Engineer: The target is the cyanophage outer membrane protein-like beta-barrel domain-containing protein from Vibrio.

Target sequence: MIKTISLASVLLFSSVAMAGLSGPYATVSSNSTMTGGSYASKDAALQVGRNMIMDVNGMSSIELSRNVRWDTNDQVDITSFELLNSQVALQEIVTSEGAIAYQPVISVSYEYRARDRD

Starting nanobody: DVQLVESGGGLVQPGGSLRLSCAASGRTFSTYSMGWFRQAPGKEREFIGAISWSGHTTYYALSEYGRFTISRDNSKNTLYLQMNSLRPEDTAVYYCAASYNLNMKREEQVDYWGQGTLVTVSS

The two are predicted to dock like this:
């Protein structure tokens, strides 16, 4: 059995929402990753990655908010999510059987608005 | 909520083919990804593959084998799994799954589960 070694989406919080937050909402920028399956062929992995990029680029704000990990105690406006950039790279992995496989990794840069909870 | 009902399971001989169906209801079918998992006796439930809400992305955990094909028909609110060249090790309970996440290969990413349908591959 080929085991896909994949990290869960990594949610990176930037400090954009730091000093100067005085209104109800501030803009937060972050990054996330998503992975496809694992493939013996680079071409197959890239094609899946291209298809995933197509789906990501078509996401609404609400869809994007469901597909990136934003772990915060702040109040988040799920209608404010905007995609800034998306790209695919291949991760080369060694399976538990010792074979080499390729996994598409989609990197997503996005922003959203949030405010402190009372 | 989304309700998922699998069908098409049963007994099949090695080398045979079987098509599983999953009927979805409750929420607009085109708003979520669909996928298949399976659980063999004594093993963890494992991801088979998924197809995005748009149908643009289809991906598989075991794509190099080429024996299984996932498709969806949004006009019938139905997900399919075509299984060819079946082997005894394919014996498992097969689960339909739905997710609002494009990536649904982990169980914690699945929002809705079917009850499963048993596939037995034996002579």
């Amino acid at each position: 059995m080929i085991k896909t070694i994949s990290l869960a989406s990594v949610l990176l919080f930037s400090s954009v929402a730091m000093a100067g937050l005085s209104g109800p909402y501030a803009t937060v920028s972050s990054n996330s990753t998503m992975t496809g399956g694992s493939y013996a062929s680079k071409d197959a992995a890239l094609q899946v990655g291209r298809n995933m990029i197509m789906d990501v680029n078509g996401m609404s704000s609400i869809e994007l908010s469901r597909n990136v990990r934003w772990d915060t105690n702040d109040q988040v406006d799920i209608t404010s999510f905007e995609l800034l950039n998306s790209q695919v790279a291949l991760q080369e992995i060694v399976t538990s059987e010792g074979a080499i496989a390729y996994q598409p990794v989609i990197s997503v840069s996005y922003e959203y608005r949030a405010r402190d909870r009372d | 909520d989304v309700q998922l009902v699998e069908s098409g399971g049963g007994l099949v001989q090695p080398g045979g083919s079987l098509r599983l169906s999953c009927a979805a209801s409750g929420r607009t079918f085109s708003t979520y990804s669909m996928g298949w998992f399976r659980q063999a006796p004594g093993k963890e439930r494992e991801f088979i593959g998924a197809i995005s809400w748009s149908g643009h992305t289809t991906y598989y955990a075991l794509s190099e084998y080429g024996r299984f094909t996932i498709s969806r028909d949004n006009s019938k609110n139905t997900l399919y799994l075509q299984m060819n060249s079946l082997r005894p090790e394919d014996t498992a309970v097969y689960y339909c799954a739905a997710s609002y996440n494009l990536n649904m290969k982990r169980e914690e990413q699945v929002d809705y589960w079917g009850q499963g349908t048993l596939v037995t591959v034996s002579s």

Analyst: All structures and binding outcomes here are computed predictions, not laboratory measurements.

Engineer: Numbering each chain sequentially, is Trp53Asn/Asn103Met in the nanobody likely to harm binding?

Analyst: No, it is predicted to be neutral, so the starting design remains our template. In CDR2, position 53 trades packing against target Met59 for a hydrogen bond to target Glu63. In CDR3, position 103 trades a bond to the target's Thr35 backbone for packing against its Met52. Binder Thr57 and Leu102 stop packing there, and binder Lys105 loses its Thr35 bond, so gains and losses may cancel.

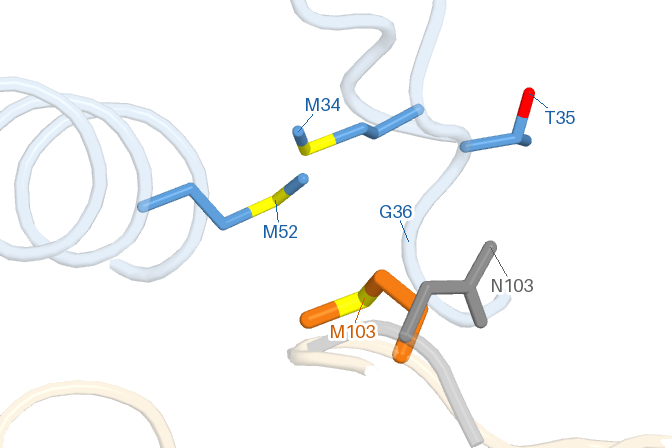
Asn103Met, with the old side chain gray, the new one orange, and target Met34, Thr35 and Met52 blue. These views use one predicted model apiece and draw its polar contacts as dashes; a bond that most other predictions lack is treated as absent in the text.

Engineer: Would swapping the template for the His56Ile variant improve our hit?

Analyst: Yes, a predicted improvement, and it becomes the template. Histidine lies against target Met54 and Asp55, hydrogen bonding to the latter. Isoleucine gives up Asp55 but packs against target Asn51 and Met54, keeping its backbone bond to Asn51. A branched hydrophobic side chain may fit this helix surface better.

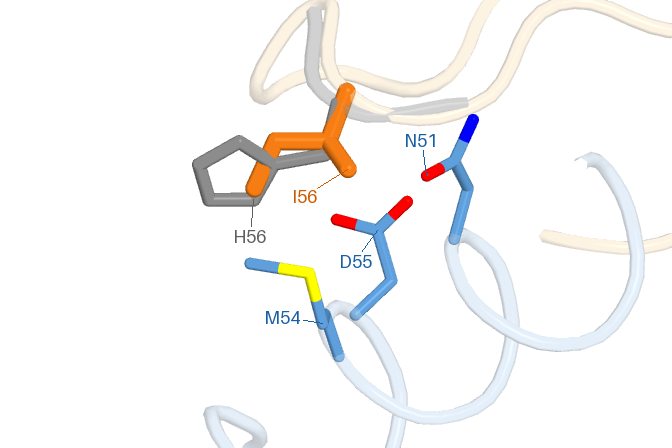
His56Ile beside target Asn51, Met54 and Asp55.

Engineer: Up, down or flat: binding after Ser52Asn/Ser54Tyr?

Analyst: Far down, in the prediction. Both CDR2 serines hydrogen bond to target Asp55, and the variant has no reliable placement. Larger side chains may crowd that carboxylate, though this trial cannot separate the two replacements.

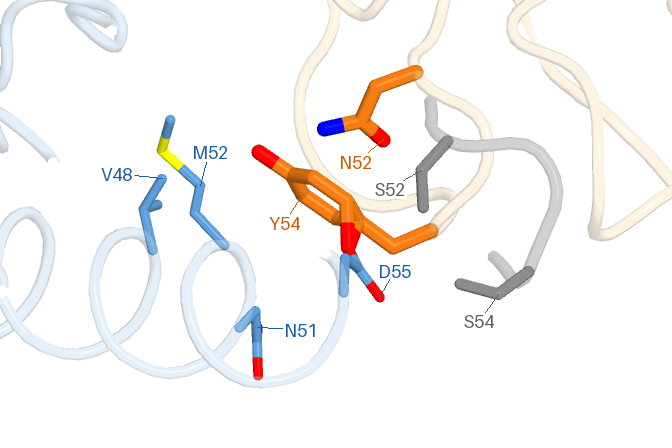
Ser52Asn/Ser54Tyr near target Asn51, Met52 and Asp55.

Engineer: Gain, loss or no change from Thr57Arg?

Analyst: A large predicted loss. Binder Thr57 nestles against target Asn51 and Met52, hydrogen bonding to their backbones and to Asp55. The variant's binding geometry is uncertain, but arginine is probably too long for a position so close to the helix.

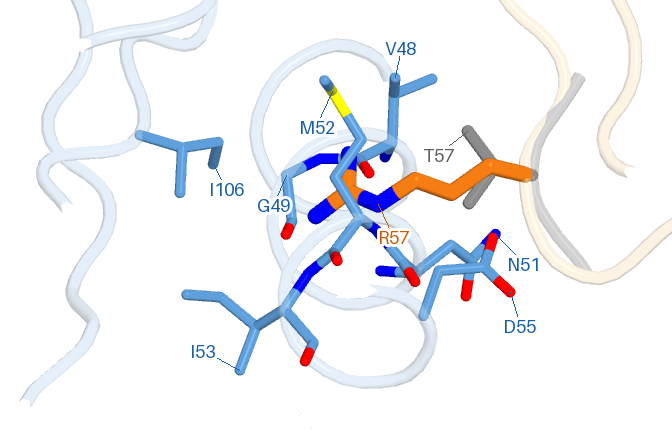
Thr57Arg laid onto the earlier design's pose, near target Val48, Asn51, Met52 and Asp55.

Engineer: Rate Ile56Glu/Asn101Tyr as positive, negative or null for affinity.

Analyst: Strongly negative, as modelled, with no dependable complex to inspect. In the template, Ile56 rests on target Asn51 and Met54, and CDR3's Asn101 on target Asn67. A charge beside methionine may be unfavorable, but the bulky tyrosine could also contribute.

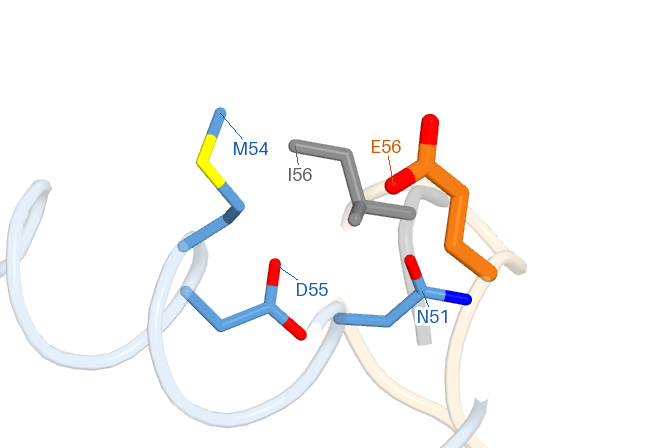
Ile56Glu beside target Asn51, Met54 and Asp55.

Engineer: With Thr57His/Asn101Lys, is binding tightened or loosened?

Analyst: Greatly loosened, by the look of the prediction, and the new contacts are unclear. A histidine ring probably cannot reproduce threonine's close bonds to target Asn51, Met52 and Asp55. The effect of replacing the asparagine that touches target Asn67 is not isolated.

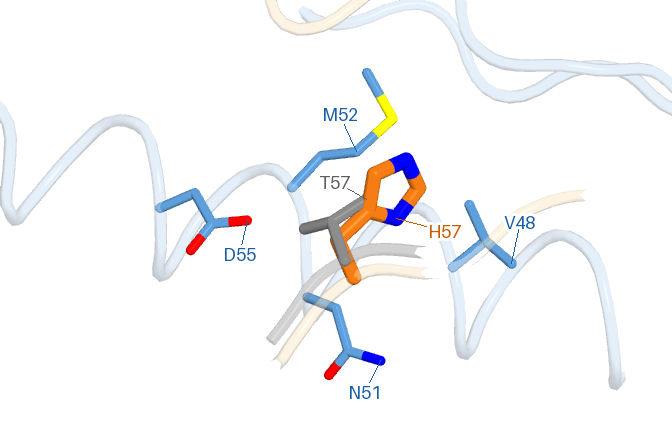
Thr57His near target Val48, Asn51, Met52 and Asp55.

Engineer: Is Ile56Leu likely to harm binding?

Analyst: Yes, it is predicted to be harmful. Leucine keeps the backbone bond to target Asn51 and the contact with Met54, but leans on Asp55 instead of Asn51, as histidine does. Since leucine and isoleucine are isomers, shape appears to matter beyond hydrophobicity, perhaps because isoleucine branches nearer the backbone.

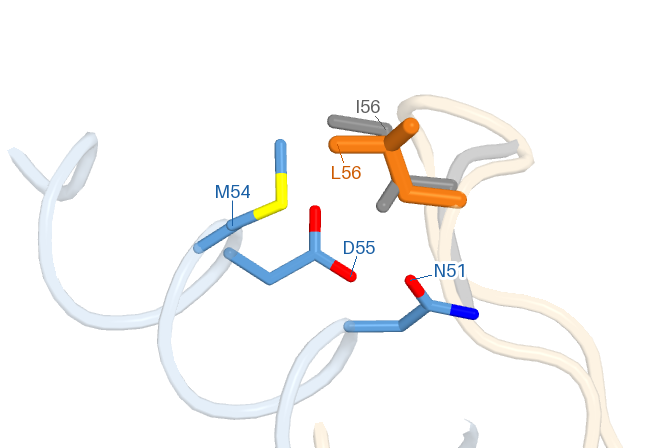
Ile56Leu beside target Asn51, Met54 and Asp55.

Engineer: Would the Ser54Asn variant improve on the template?

Analyst: No, a major predicted setback. Serine's hydroxyl bonds to target Asp55, whereas the asparagine variant cannot be placed with confidence. An amide can also donate hydrogen bonds, so the difficulty may be its longer reach and different geometry.

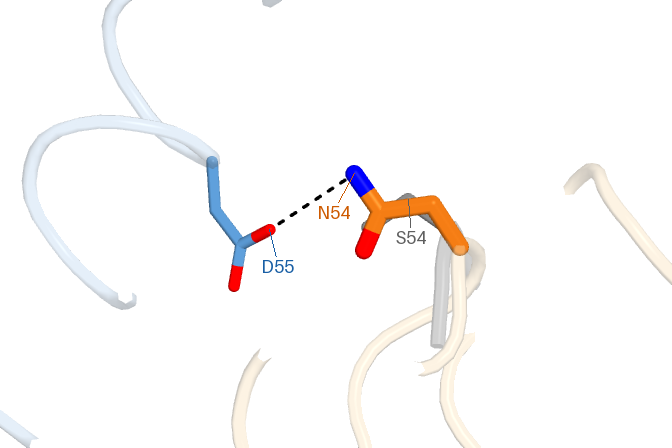
Ser54Asn beside target Asp55.

Engineer: Is binding up, down or flat after Trp53Thr/Ile56Lys?

Analyst: Sharply down, as computed, with no trustworthy pose. Binder Trp53 covers target Met59, while binder Ile56 covers target Asn51 and Met54. Shrinking one and charging the other plausibly deprives both methionines of nonpolar partners, though either replacement might dominate.

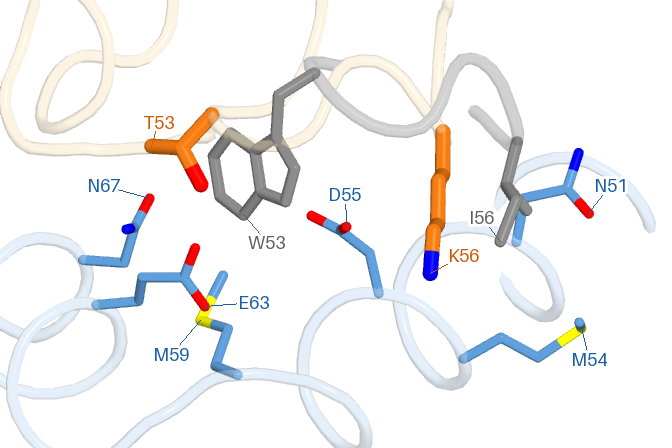
Trp53Thr/Ile56Lys near target Asn51, Met54, Asp55 and Met59.

Engineer: Does Thr57Ile bring a gain, a loss or no change?

Analyst: A large loss is predicted, and the binding mode is unresolved. Isoleucine retains threonine's branching but is larger and lacks the hydroxyl for bonding to the target helix around Asn51, Met52 and Asp55. Together with the arginine and histidine variants, this suggests that binder position 57 needs both small size and a hydroxyl.

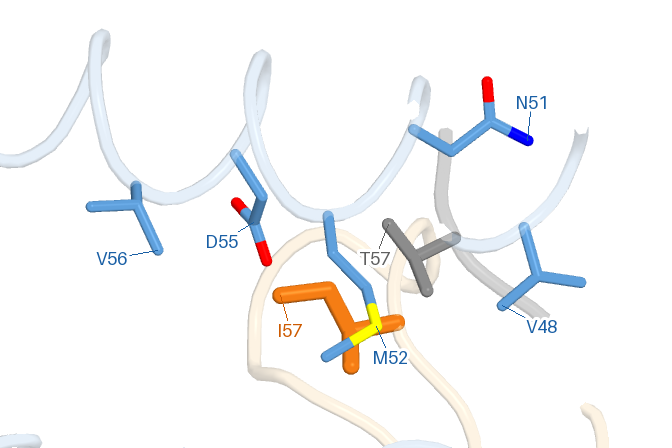
Thr57Ile among target Val48, Asn51, Met52, Asp55 and Val56.

Engineer: Is Ile56Tyr/Tyr59Asn positive, negative or null for affinity?

Analyst: Strongly negative, by prediction. Binder Asn59 keeps tyrosine's contact with target Gly36 and adds hydrogen bonds to the target's Gly37 backbone and Tyr39. However, binder Tyr56 shifts its packing from target Asn51 to Asp55, binder Thr57 also stops packing against Asn51, and binder Lys105 loses its bond to target Thr35. The new loop bonds apparently cannot compensate, though neither replacement can be blamed alone.

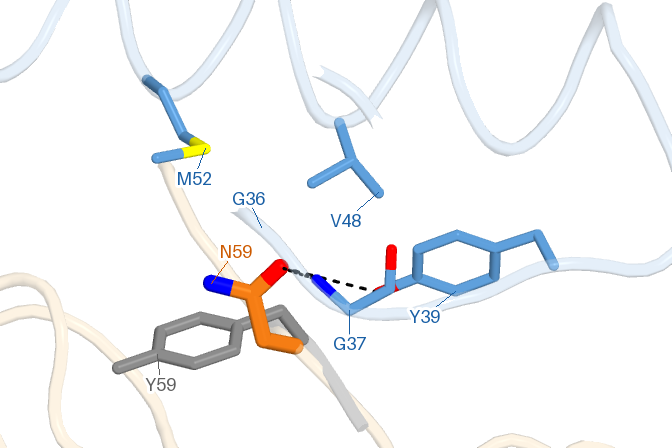
Tyr59Asn near target Gly36, Gly37 and Tyr39.

Engineer: Does Asn101Arg/Lys105Thr tighten or loosen binding?

Analyst: It tightens modelled binding, and both replacements join the template. Binder position 101 exchanges packing against target Asn67 for a hydrogen bond to the target's Arg66 backbone. Thr105 loses lysine's bond to target Thr35 and only grazes it, while framework Leu62 gains contact with target Tyr39. Arginine's reach may help, but the credit belongs to the pair.

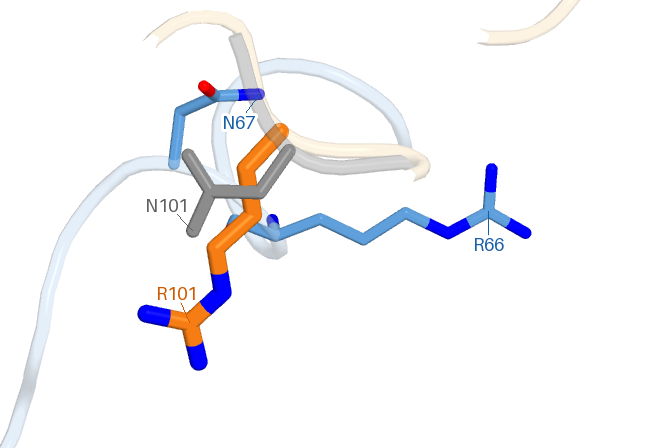
Asn101Arg beside target Arg66 and Asn67.

Engineer: Is Ser52Arg likely to be harmful?

Analyst: Yes, it is expected to be very harmful. Serine bonds to target Asp55, and no convincing arrangement emerges with arginine. Although opposite charges attract, there is probably too little room here to form a salt bridge.

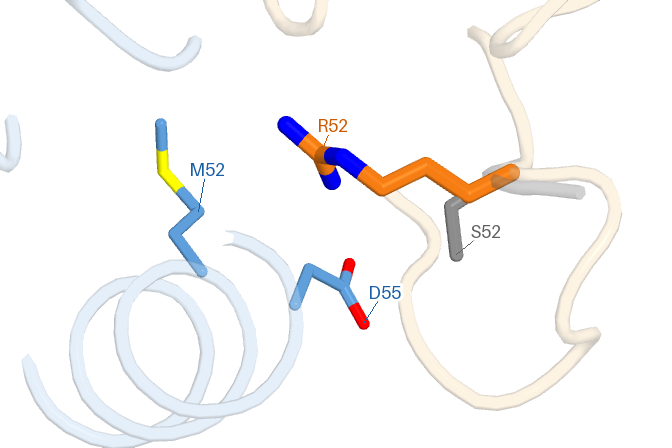
Ser52Arg near target Met52 and Asp55.

Engineer: Would swapping the template for the Ser52Asn variant improve binding?

Analyst: No, a large computed setback. Asparagine still bonds to target Asp55, but binder Ser54 loses its own bond there, and binder Ile56 loses both its backbone bond and its packing with target Asn51. Even modest extra bulk seems to unsettle the neighboring CDR2 contacts.

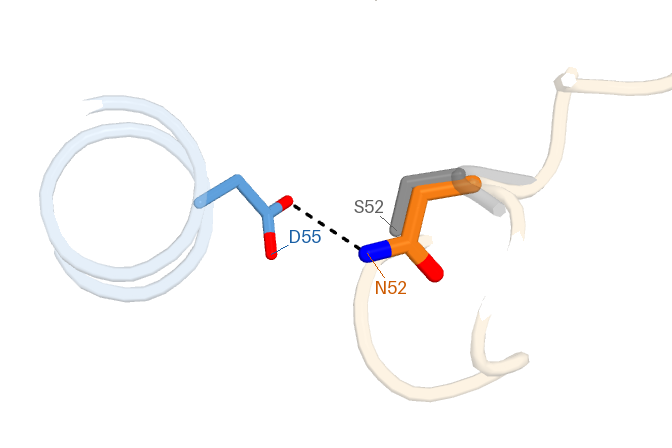
Ser52Asn beside target Asp55.

Engineer: Up, down or flat after Asn103Glu?

Analyst: Up, in the prediction, and this becomes the template. In the preceding template, Asn103 only packs against target Met34. Glutamate keeps that contact and hydrogen bonds to both the backbone and side chain of target Thr35. Its carboxylate may suit the hydrogen bond donors on this strand.

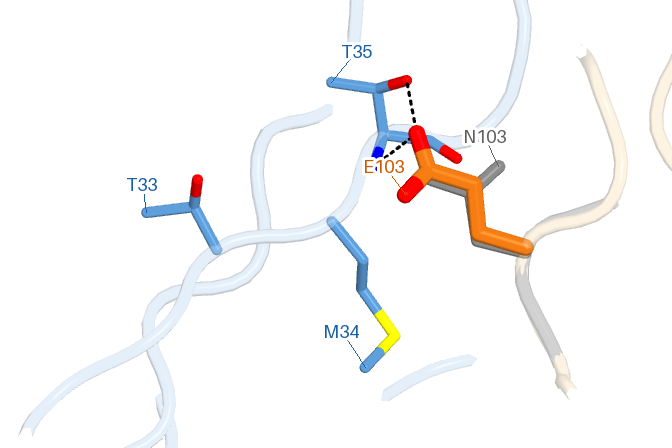
Asn103Glu alongside target Thr33, Met34 and Thr35.

Engineer: Gain, loss or no change from Ser54Thr/Glu103Asp?

Analyst: Essentially no predicted change, so the template stays. The shorter Asp103 still touches target Met34 but loses both Thr35 bonds. Binder Thr54 keeps the bond to target Asp55 and adds packing there. Asp55 also gains contact with binder Ile56 and a bond from the binder's Thr57 backbone, while binder Trp53 reaches target Glu63. These gains may offset the losses, or the charge at 103 may matter more than its bonds.

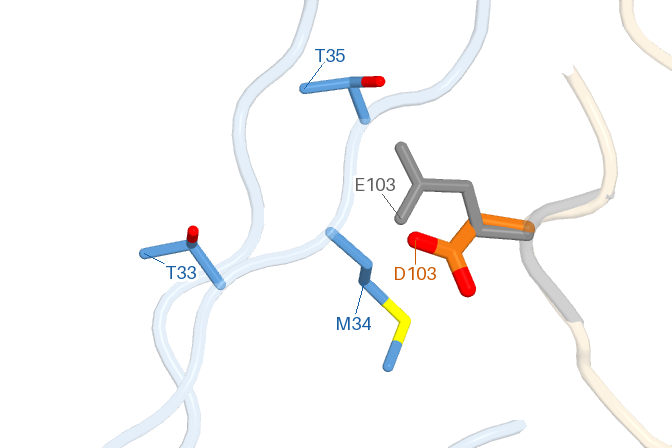
Glu103Asp alongside target Thr33, Met34 and Thr35.

Engineer: Which design ranks best overall?

Analyst: The one carrying His56Ile/Asn101Arg/Asn103Glu/Lys105Thr. Its predicted binding is far better than the starting design's, and its interface is modelled with confidence.

Its sequence: DVQLVESGGGLVQPGGSLRLSCAASGRTFSTYSMGWFRQAPGKEREFIGAISWSGITTYYALSEYGRFTISRDNSKNTLYLQMNSLRPEDTAVYYCAASYRLEMTREEQVDYWGQGTLVTVSS

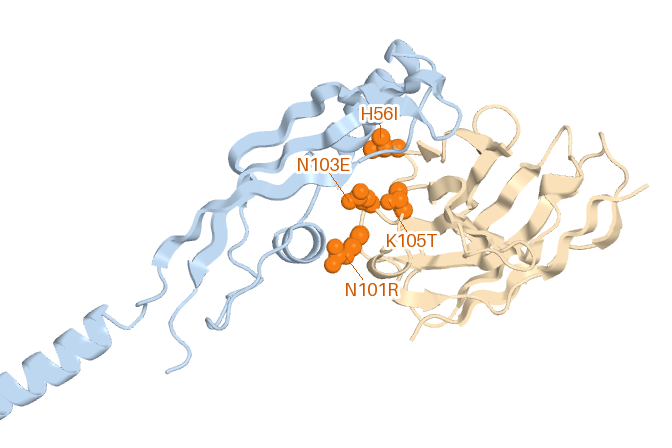
The whole final complex, with the target pale blue, the binder pale orange and the side chains that differ from the start as orange spheres.

Engineer: What does this target want from a binder?

Analyst: The predictions favor small hydroxyl side chains around target Asp55, supplied by binder Ser52, Ser54 and Thr57. Threonine also appears tolerable at 54, though it is seen only in a pair. Isoleucine is preferred at binder position 56, against target Asn51 and Met54.

In CDR3, they favor Glu103 facing target Met34 and Thr35, and Arg101 together with Thr105. Binder Trp53 and Leu102 offer nonpolar surfaces to the target's methionines, and binder Tyr100 meets target Arg66 and Asn67. Binder Tyr59, Tyr60, Leu62 and Tyr65 line the target loop from Gly36 to Tyr39. These supporting roles rest on modelled contacts, since no trial isolates them.

The predictions argue against asparagine or arginine at binder position 52, asparagine at 54, leucine at 56, and larger side chains lacking a hydroxyl at 57. Tyrosine at 54 and charged residues or tyrosine at 56 also look risky, on the evidence of paired replacements. Above all, they favor preserving the close fit of CDR2 against the target helix.